Client: The target is a DUF5678 domain-containing protein from the TACK group: MSEILVLFDEYDKNWSWFMEHYEELAERFDGEFVAIYQQRVVDHEKDIGSLMKRIRKKYPLGQVLVEFVSKEKLAFII

The starting antibody Fv, numbered sequentially along each chain, is: VH: EVQLVQSGAEVKKPGDSLKISCKGSGYTNDYYYIGWVRQKPGKGLEWMGIINSLTLAIRYSPSSLGQVSISVDKSISTAYLQWSSLKASDTAMYYCAREDYNGKHHHPKKDDLYWGQGTLVTVSS VL: QSVLTQPPSVSAAPGQKVTISCSGSNSNIGDGLVSWYQQLPETAPKLLIYENNKHPSGIPDRFSGSKSGTSATLGITGLQTGDEADYYCGTLGTRKPIIVFGTGTKVTVL

A model of the two together, with the target as the first chain:
Amino acid sequence: MSEILVLFDEYDKNWSWFMEHYEELAERFDGEFVAIYQQRVVDHEKDIGSLMKRIRKKYPLGQVLVEFVSKEKLAFII
Amino acid sequence: EVQLVQSGAEVKKPGDSLKISCKGSGYTNDYYYIGWVRQKPGKGLEWMGIINSLTLAIRYSPSSLGQVSISVDKSISTAYLQWSSLKASDTAMYYCAREDYNGKHHHPKKDDLYWGQGTLVTVSS
Amino acid sequence: QSVLTQPPSVSAAPGQKVTISCSGSNSNIGDGLVSWYQQLPETAPKLLIYENNKHPSGIPDRFSGSKSGTSATLGITGLQTGDEADYYCGTLGTRKPIIVFGTGTKVTVL
Repeated sequence: MSEILVLFDEYDKNWSWFMEHYEELAERFDGEFVAIYQQRVVDHEKDIGSLMKRIRKKYPLGQVLVEFVSKEKLAFII
Repeated sequence: EVQLVQSGAEVKKPGDSLKISCKGSGYTNDYYYIGWVRQKPGKGLEWMGIINSLTLAIRYSPSSLGQVSISVDKSISTAYLQWSSLKASDTAMYYCAREDYNGKHHHPKKDDLYWGQGTLVTVSS
Repeated sequence: QSVLTQPPSVSAAPGQKVTISCSGSNSNIGDGLVSWYQQLPETAPKLLIYENNKHPSGIPDRFSGSKSGTSATLGITGLQTGDEADYYCGTLGTRKPIIVFGTGTKVTVL
């Protein structure tokens, strides 16, 4: 099995979890960035620089989904 | 004003390598996506993939995976699409698109999807 | 394989309404988020509709989107000569962050 395919599978699981829980995340974290690892929020922050500094230190970046949460838009469009 | 300027048209032969570019200007936001879309002559749009400018996470379409490389050089606000060995079937117009992310108070301009002018790549023997 | 099928063309006179269908499956339209794009001749695409039925700023209300089951529809009312273009649906998957475009529809204003 390709290591690239394994990395996309874990990313896809975090993506699926994020999309499934987006309304709850938007209610709790509107205006913040969230970091999702192993299908749960492990950190959040308004300032992306601070968040990424912590995330790089603690987690393998290829397995962390980082997205901005907004009540007005769910996900990227393109 | 955000602008995306793509590199000029290319005429190549099968087996050639190629790296085309998409340079952004007029914006200071560090969190954005760059997507690549191609359109073969007389055909519809085909999504190739996307890269997050900050995390550098990449997702390819199934047809693009292993065929091209998407990258970004943030120091010069430039995204790239790269082939190690072109095929005639790679003949297409290639568009980059930038999706900027604004905070809650920036949403009057939720159409923050900007497009480059396209790069025509012609691969023929 | 193409999983999002659109009619090749539709046409109507100025002021009339056209609808453009986008037929897919549960795994793309049913479960995903639908977008619509306009491509005027010799130009890059432009976003018309995102998240099934939402408008970006600057898109007039005469463009509307809807989704039912495994199909999505773009409606254009008050057709104008400037609407003559190719129109594409697109889906963003909720299980995978992958976008798929439809086959495209040419709108002709008679």

Consultant: All structures and binding outcomes here are predictions, with no measurements behind them.

Client: The first step is heavy-chain G35->L/Y101->M with light-chain K96->L. The original residues respectively graze target I78, pack against F68 and touch D12. Upgrade or downgrade?

Consultant: A predicted downgrade. The pose shifts, L35 finds no steady partner, and M101 only brushes target F33 and V66. L96 still meets D12, but uncharged. Losing the ring or the charge could be responsible.

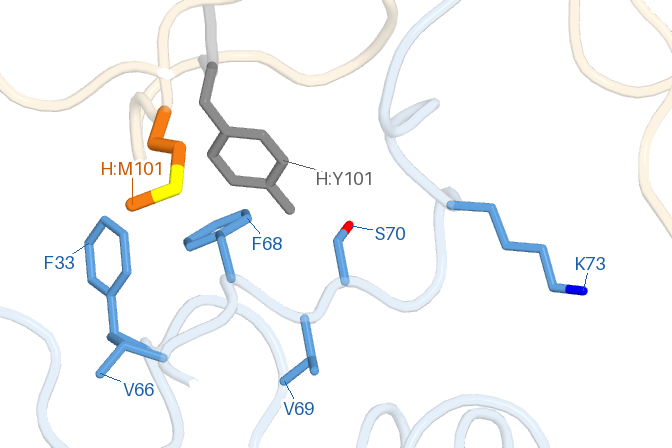
Heavy-chain Y101->M near target F33, V66 and F68, with the old side chain gray, the new orange and the target blue. The close-ups each come from a single predicted structure, whose polar contacts are dashed; some don't hold up in repeat predictions, and the text doesn't count them.

Client: What is the expected outcome of heavy-chain A57->V/E99->W with light-chain R95->K? A57 touches target Y11, and R95 skims D12, W15 and S16. E99 salt-bridges K73, contacts F76 and hydrogen-bonds to the I77 and I78 backbone.

Consultant: Binding is predicted to improve, so these substitutions carry forward. W99 lies against target K73, A75 and I77, bonding to the L74 and A75 backbone, while V57 and K95 keep their predecessors' partners. Extra nonpolar packing may help, though no substitution is isolated.

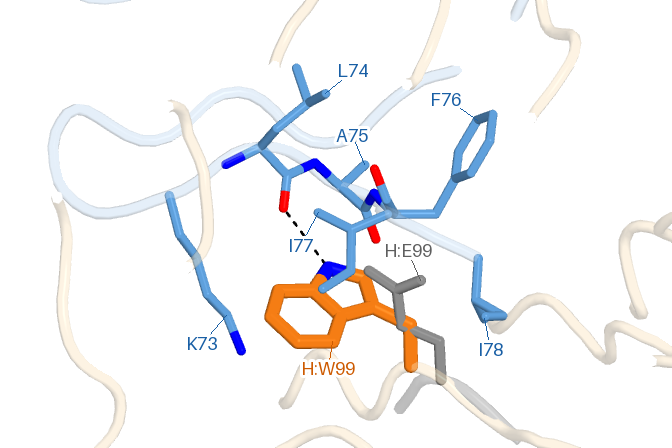
Heavy-chain E99->W beside target residues K73 through I78.

Client: Light-chain T94, K96 and I99 touch target M19, D12 and I78, respectively. After T94->I/K96->E/I99->F, how well is it predicted to bind?

Consultant: It is expected to bind far less well than the best design so far. Those contacts persist, but E96 puts a negative charge beside target D12, making repulsion a plausible cause. Heavy-chain Y33 and I50 also lose target F76.

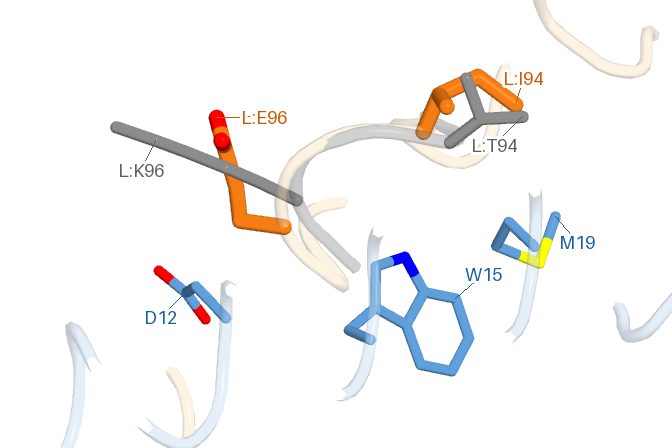
Light-chain T94->I/K96->E with target D12, W15 and M19.

Client: Heavy-chain L54 rests on target I48 and M52, while K110 now has no steady partner. Does L54->V/K110->D improve predicted binding, or is it a liability?

Consultant: It improves predicted binding, and both substitutions stay. V54 keeps the same hydrophobic neighbors and D110 makes no lasting contact, so the contacts leave the gain unexplained.

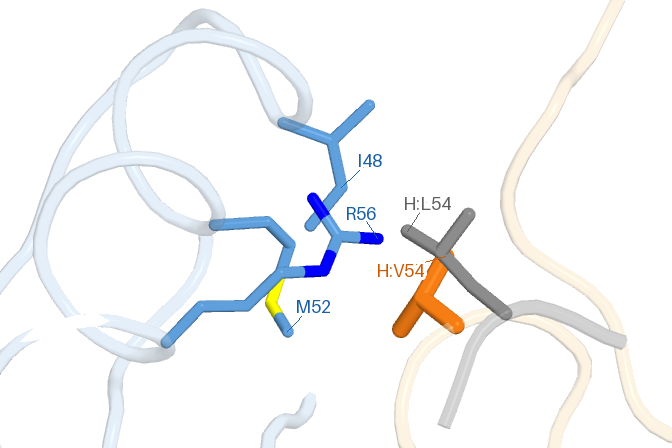
Heavy-chain L54->V with target I48, M52 and R56.

Client: Heavy-chain Y31 packs against target F33, I48 and V66, hydrogen-bonding to E67 and the V66 backbone. W99 now rests on F76. Is Y31->R/W99->M an upgrade or a downgrade?

Consultant: A large predicted downgrade. The pose moves, and R31 retains only target F33, although M99 reaches A75, F76 and I77. Arginine likely suits the hydrophobic patch poorly.

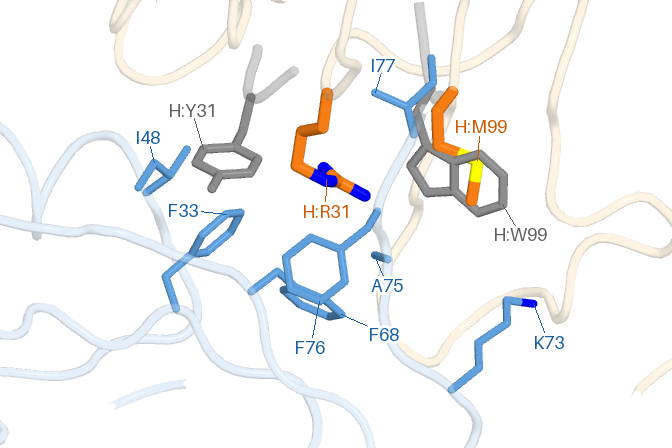
Heavy-chain Y31->R/W99->M with target F33, I48 and A75 through I77.

Client: What should we expect from heavy-chain Y33->K/I58->V? Y33 touches and hydrogen-bonds to target E67, while I58 grazes F8.

Consultant: Predicted binding improves, making this the best design so far. K33 forms a salt bridge with target E67, and heavy-chain N52 gains a bond to the target V66 backbone. V58 remains peripheral, so charge pairing is the likelier explanation.

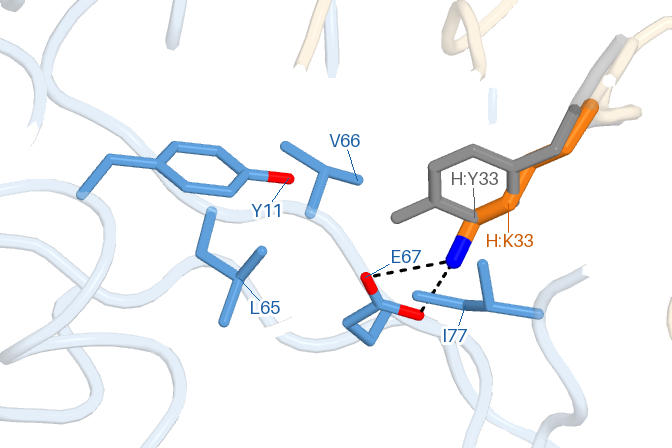
Heavy-chain Y33->K with target L65, V66 and E67.

Client: Light-chain G93 hydrogen-bonds through its backbone to target W15, and T94 touches M19. How well is G93->N/T94->V expected to bind?

Consultant: It is predicted to bind about as well as before, so it is not kept. Both interactions survive, presumably because the backbone bond needs no particular side chain and valine resembles threonine in shape.

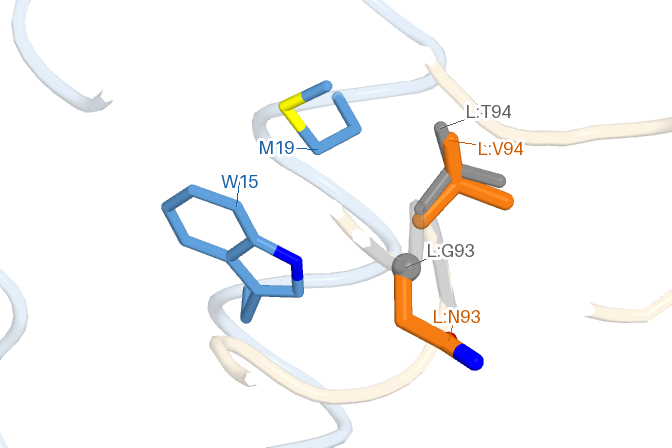
Light-chain G93->N/T94->V with target W15 and M19.

Client: Heavy-chain W99 contacts target F76, and light-chain I99 contacts I77 and I78. Is heavy-chain W99->Q with light-chain I99->T an improvement or a liability?

Consultant: Neither; it is predicted to be neutral and is set aside. Q99 touches target I77 and bonds to the A75 backbone, while T99 only skims I77 and I78. New hydrogen bonding may offset lost packing.

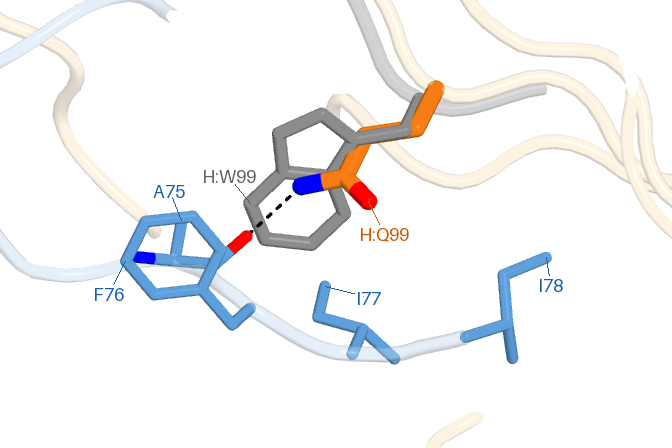
Heavy-chain W99->Q beside target A75 through I78.

Client: Next is heavy-chain Y31->W/Y101->L with light-chain K95->F. Y31 sits on target F33, I48 and V66, Y101 meets F68, and K95 brushes D12, W15 and S16. Upgrade or downgrade?

Consultant: A large predicted downgrade. The modelled complex is too uncertain to read contacts from. Disturbing both tyrosines may be costly, but that is conjecture.

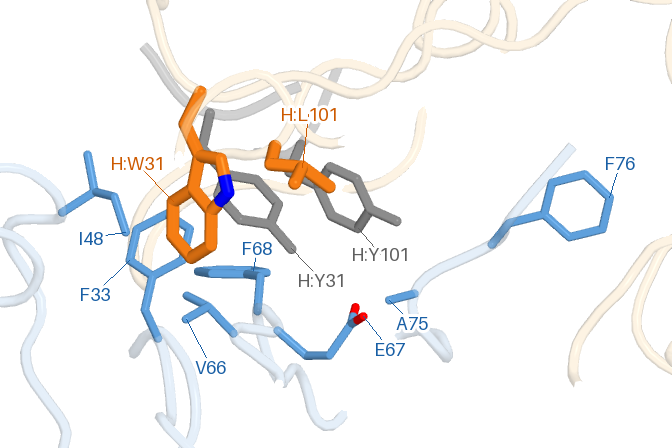
Heavy-chain Y31->W/Y101->L overlaid on the earlier design's pose, near target F33, I48, V66 and F68.

Client: What is the expected result of heavy-chain K33->R with light-chain S35->N/T94->S? K33 pairs with target E67, S35 has no steady partner, and T94 touches M19.

Consultant: Binding is predicted to diminish. R33 keeps the salt bridge and adds target F76, and N35 bonds to the I77 backbone. However, S94 barely reaches M19, and heavy-chain Y31 and N52 lose contacts with target V66. Those losses may outweigh the additions.

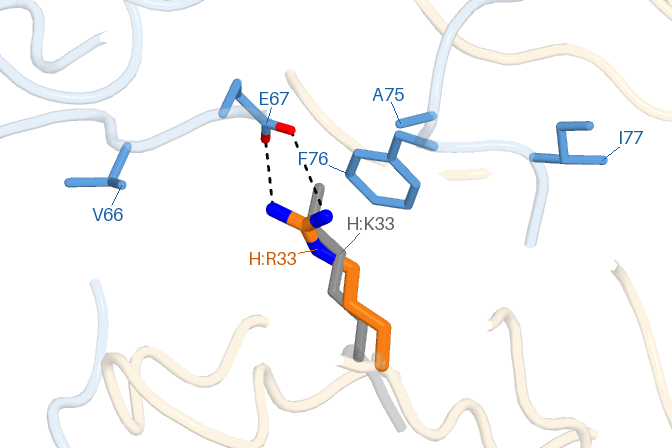
Heavy-chain K33->R with target V66, E67 and F76.

Client: Heavy-chain A97 grazes target I78, and light-chain Y50 lies against K73. After heavy-chain A97->L with light-chain Y50->F, how is predicted binding?

Consultant: It is expected to stay about the same, so neither is adopted. L97 makes no stable contact, and F50 still meets target K73, suggesting the hydroxyl is dispensable.

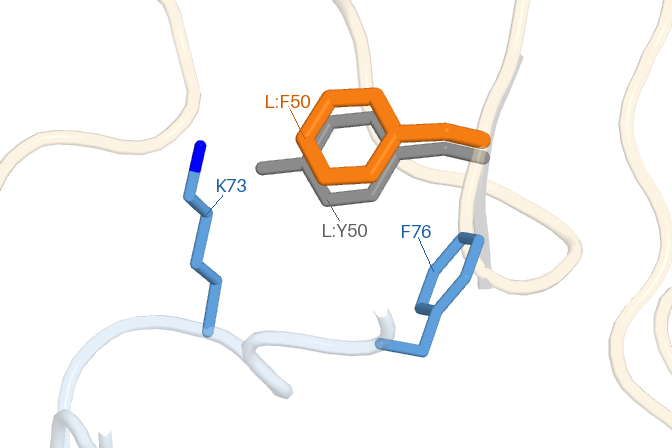
Light-chain Y50->F with target K73 and F76.

Client: Consider heavy-chain Y31->W/K104->Y with light-chain L33->Q. Y31 has its target F33, I48 and V66 contacts, K104 has no steady ones, and L33 touches L74. Improvement or liability?

Consultant: A predicted liability. W31 keeps target F33, I48 and the V66 backbone bond, trading V66 packing for E67 and F68. Y104 reaches D30 and G31. Q33 still touches L74, perhaps a poor match for its polar amide, but the contacts identify no clear cause.

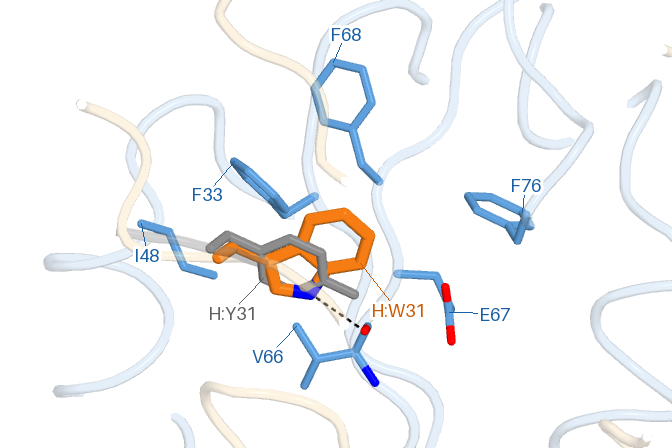
Heavy-chain Y31->W with target F33, I48, V66, E67 and F68.

Client: With heavy-chain Y31 on that same patch and light-chain P97 against target Y11 and W15, is heavy-chain Y31->G with light-chain P97->A an upgrade or a downgrade?

Consultant: A large predicted downgrade. G31 has no steady contact, A97 retains only target W15, and heavy-chain N52 loses its backbone bond to target V66. Both substitutions strip away nonpolar surface, which likely explains the drop.

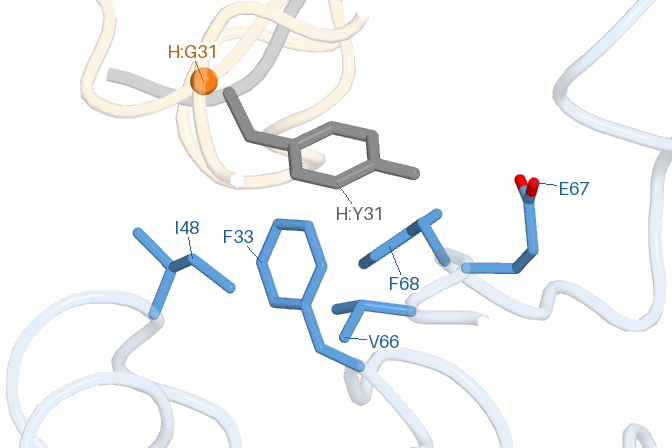
Heavy-chain Y31->G with target F33, I48 and V66.

Client: What is expected of heavy-chain W99->E/D112->F? W99 rests on target F76, and D112 salt-bridges K73.

Consultant: Predicted binding is essentially unchanged, so the best design so far stands. E99 keeps target F76 and bonds to the I77 backbone, while F112 exchanges the salt bridge for packing against I77. These trades may balance.

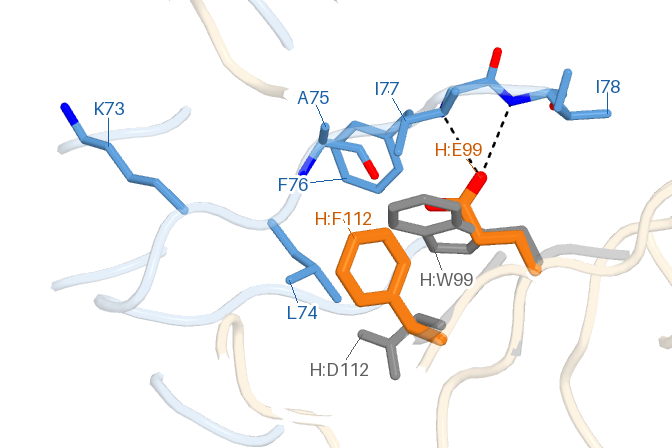
Heavy-chain W99->E/D112->F beside target K73 through I78.

Client: Heavy-chain V54 touches target I48, M52 and V66, with W99 on F76. After V54->A/W99->Q, how well is it predicted to bind?

Consultant: It is expected to bind about as well as before, and it is not kept. A54 loses target V66 but holds I48 and M52. Q99 packs against F76 and bonds to its backbone. Both sites appear to tolerate smaller residues.

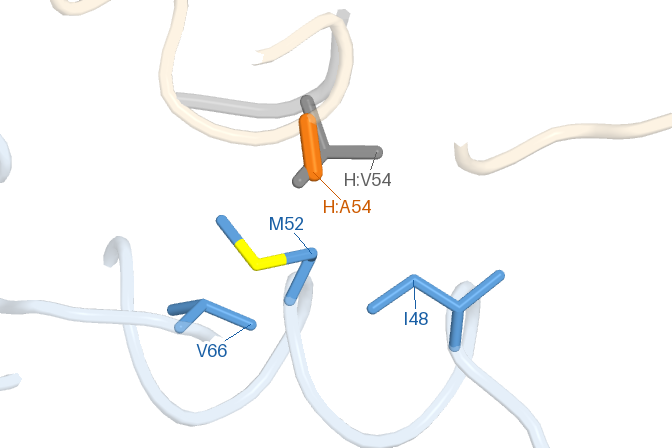
Heavy-chain V54->A with target I48, M52 and V66.

Client: Which design is best overall?

Consultant: The one from step six, predicted to bind far better than the start, with a confidently modelled interface. It carries heavy-chain Y33->K/L54->V/A57->V/I58->V/E99->W/K110->D and light-chain R95->K.

Its sequence is: VH: EVQLVQSGAEVKKPGDSLKISCKGSGYTNDYYKIGWVRQKPGKGLEWMGIINSVTLVVRYSPSSLGQVSISVDKSISTAYLQWSSLKASDTAMYYCARWDYNGKHHHPKDDDLYWGQGTLVTVSS VL: QSVLTQPPSVSAAPGQKVTISCSGSNSNIGDGLVSWYQQLPETAPKLLIYENNKHPSGIPDRFSGSKSGTSATLGITGLQTGDEADYYCGTLGTKKPIIVFGTGTKVTVL

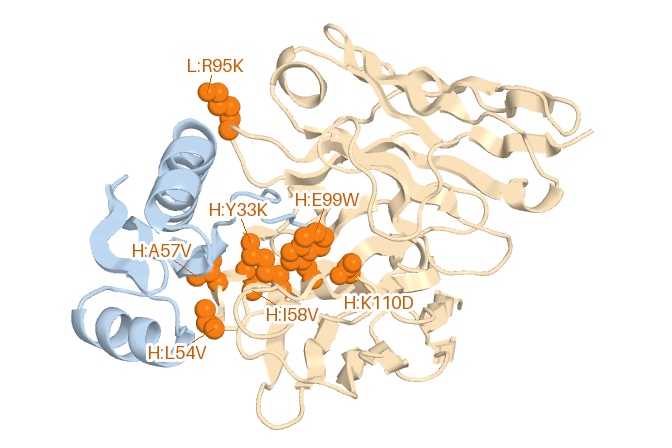
The final complex, with the target pale blue, the binder pale orange and side chains differing from the start as orange spheres.

Client: What does this target want from a binder?

Consultant: The predictions favor hydrophobic coverage flanked by complementary charges, though substitutions always come in groups, so individual roles are inferred. Tyrosine at heavy-chain 31 covers target F33, I48 and V66, and every variant replacing it fares worse. The same holds for heavy-chain Y101 on target F68. Target E67 suits lysine at heavy-chain 33, while target D12 suits the positive heavy-chain R59 and light-chain K96.

Light-chain P97 covers target Y11 and W15, and threonine or valine at light-chain 94 serves target M19. Heavy-chain W47, I50 and W115 surround target I78. There is latitude at heavy-chain 54, which accepts small hydrophobic residues, and heavy-chain 99, where glutamine or glutamate can replace tryptophan in the combinations tried.

The predictions argue against placing an acid beside target D12, putting arginine or glycine at heavy-chain 31, and assuming that added contacts mean tighter binding.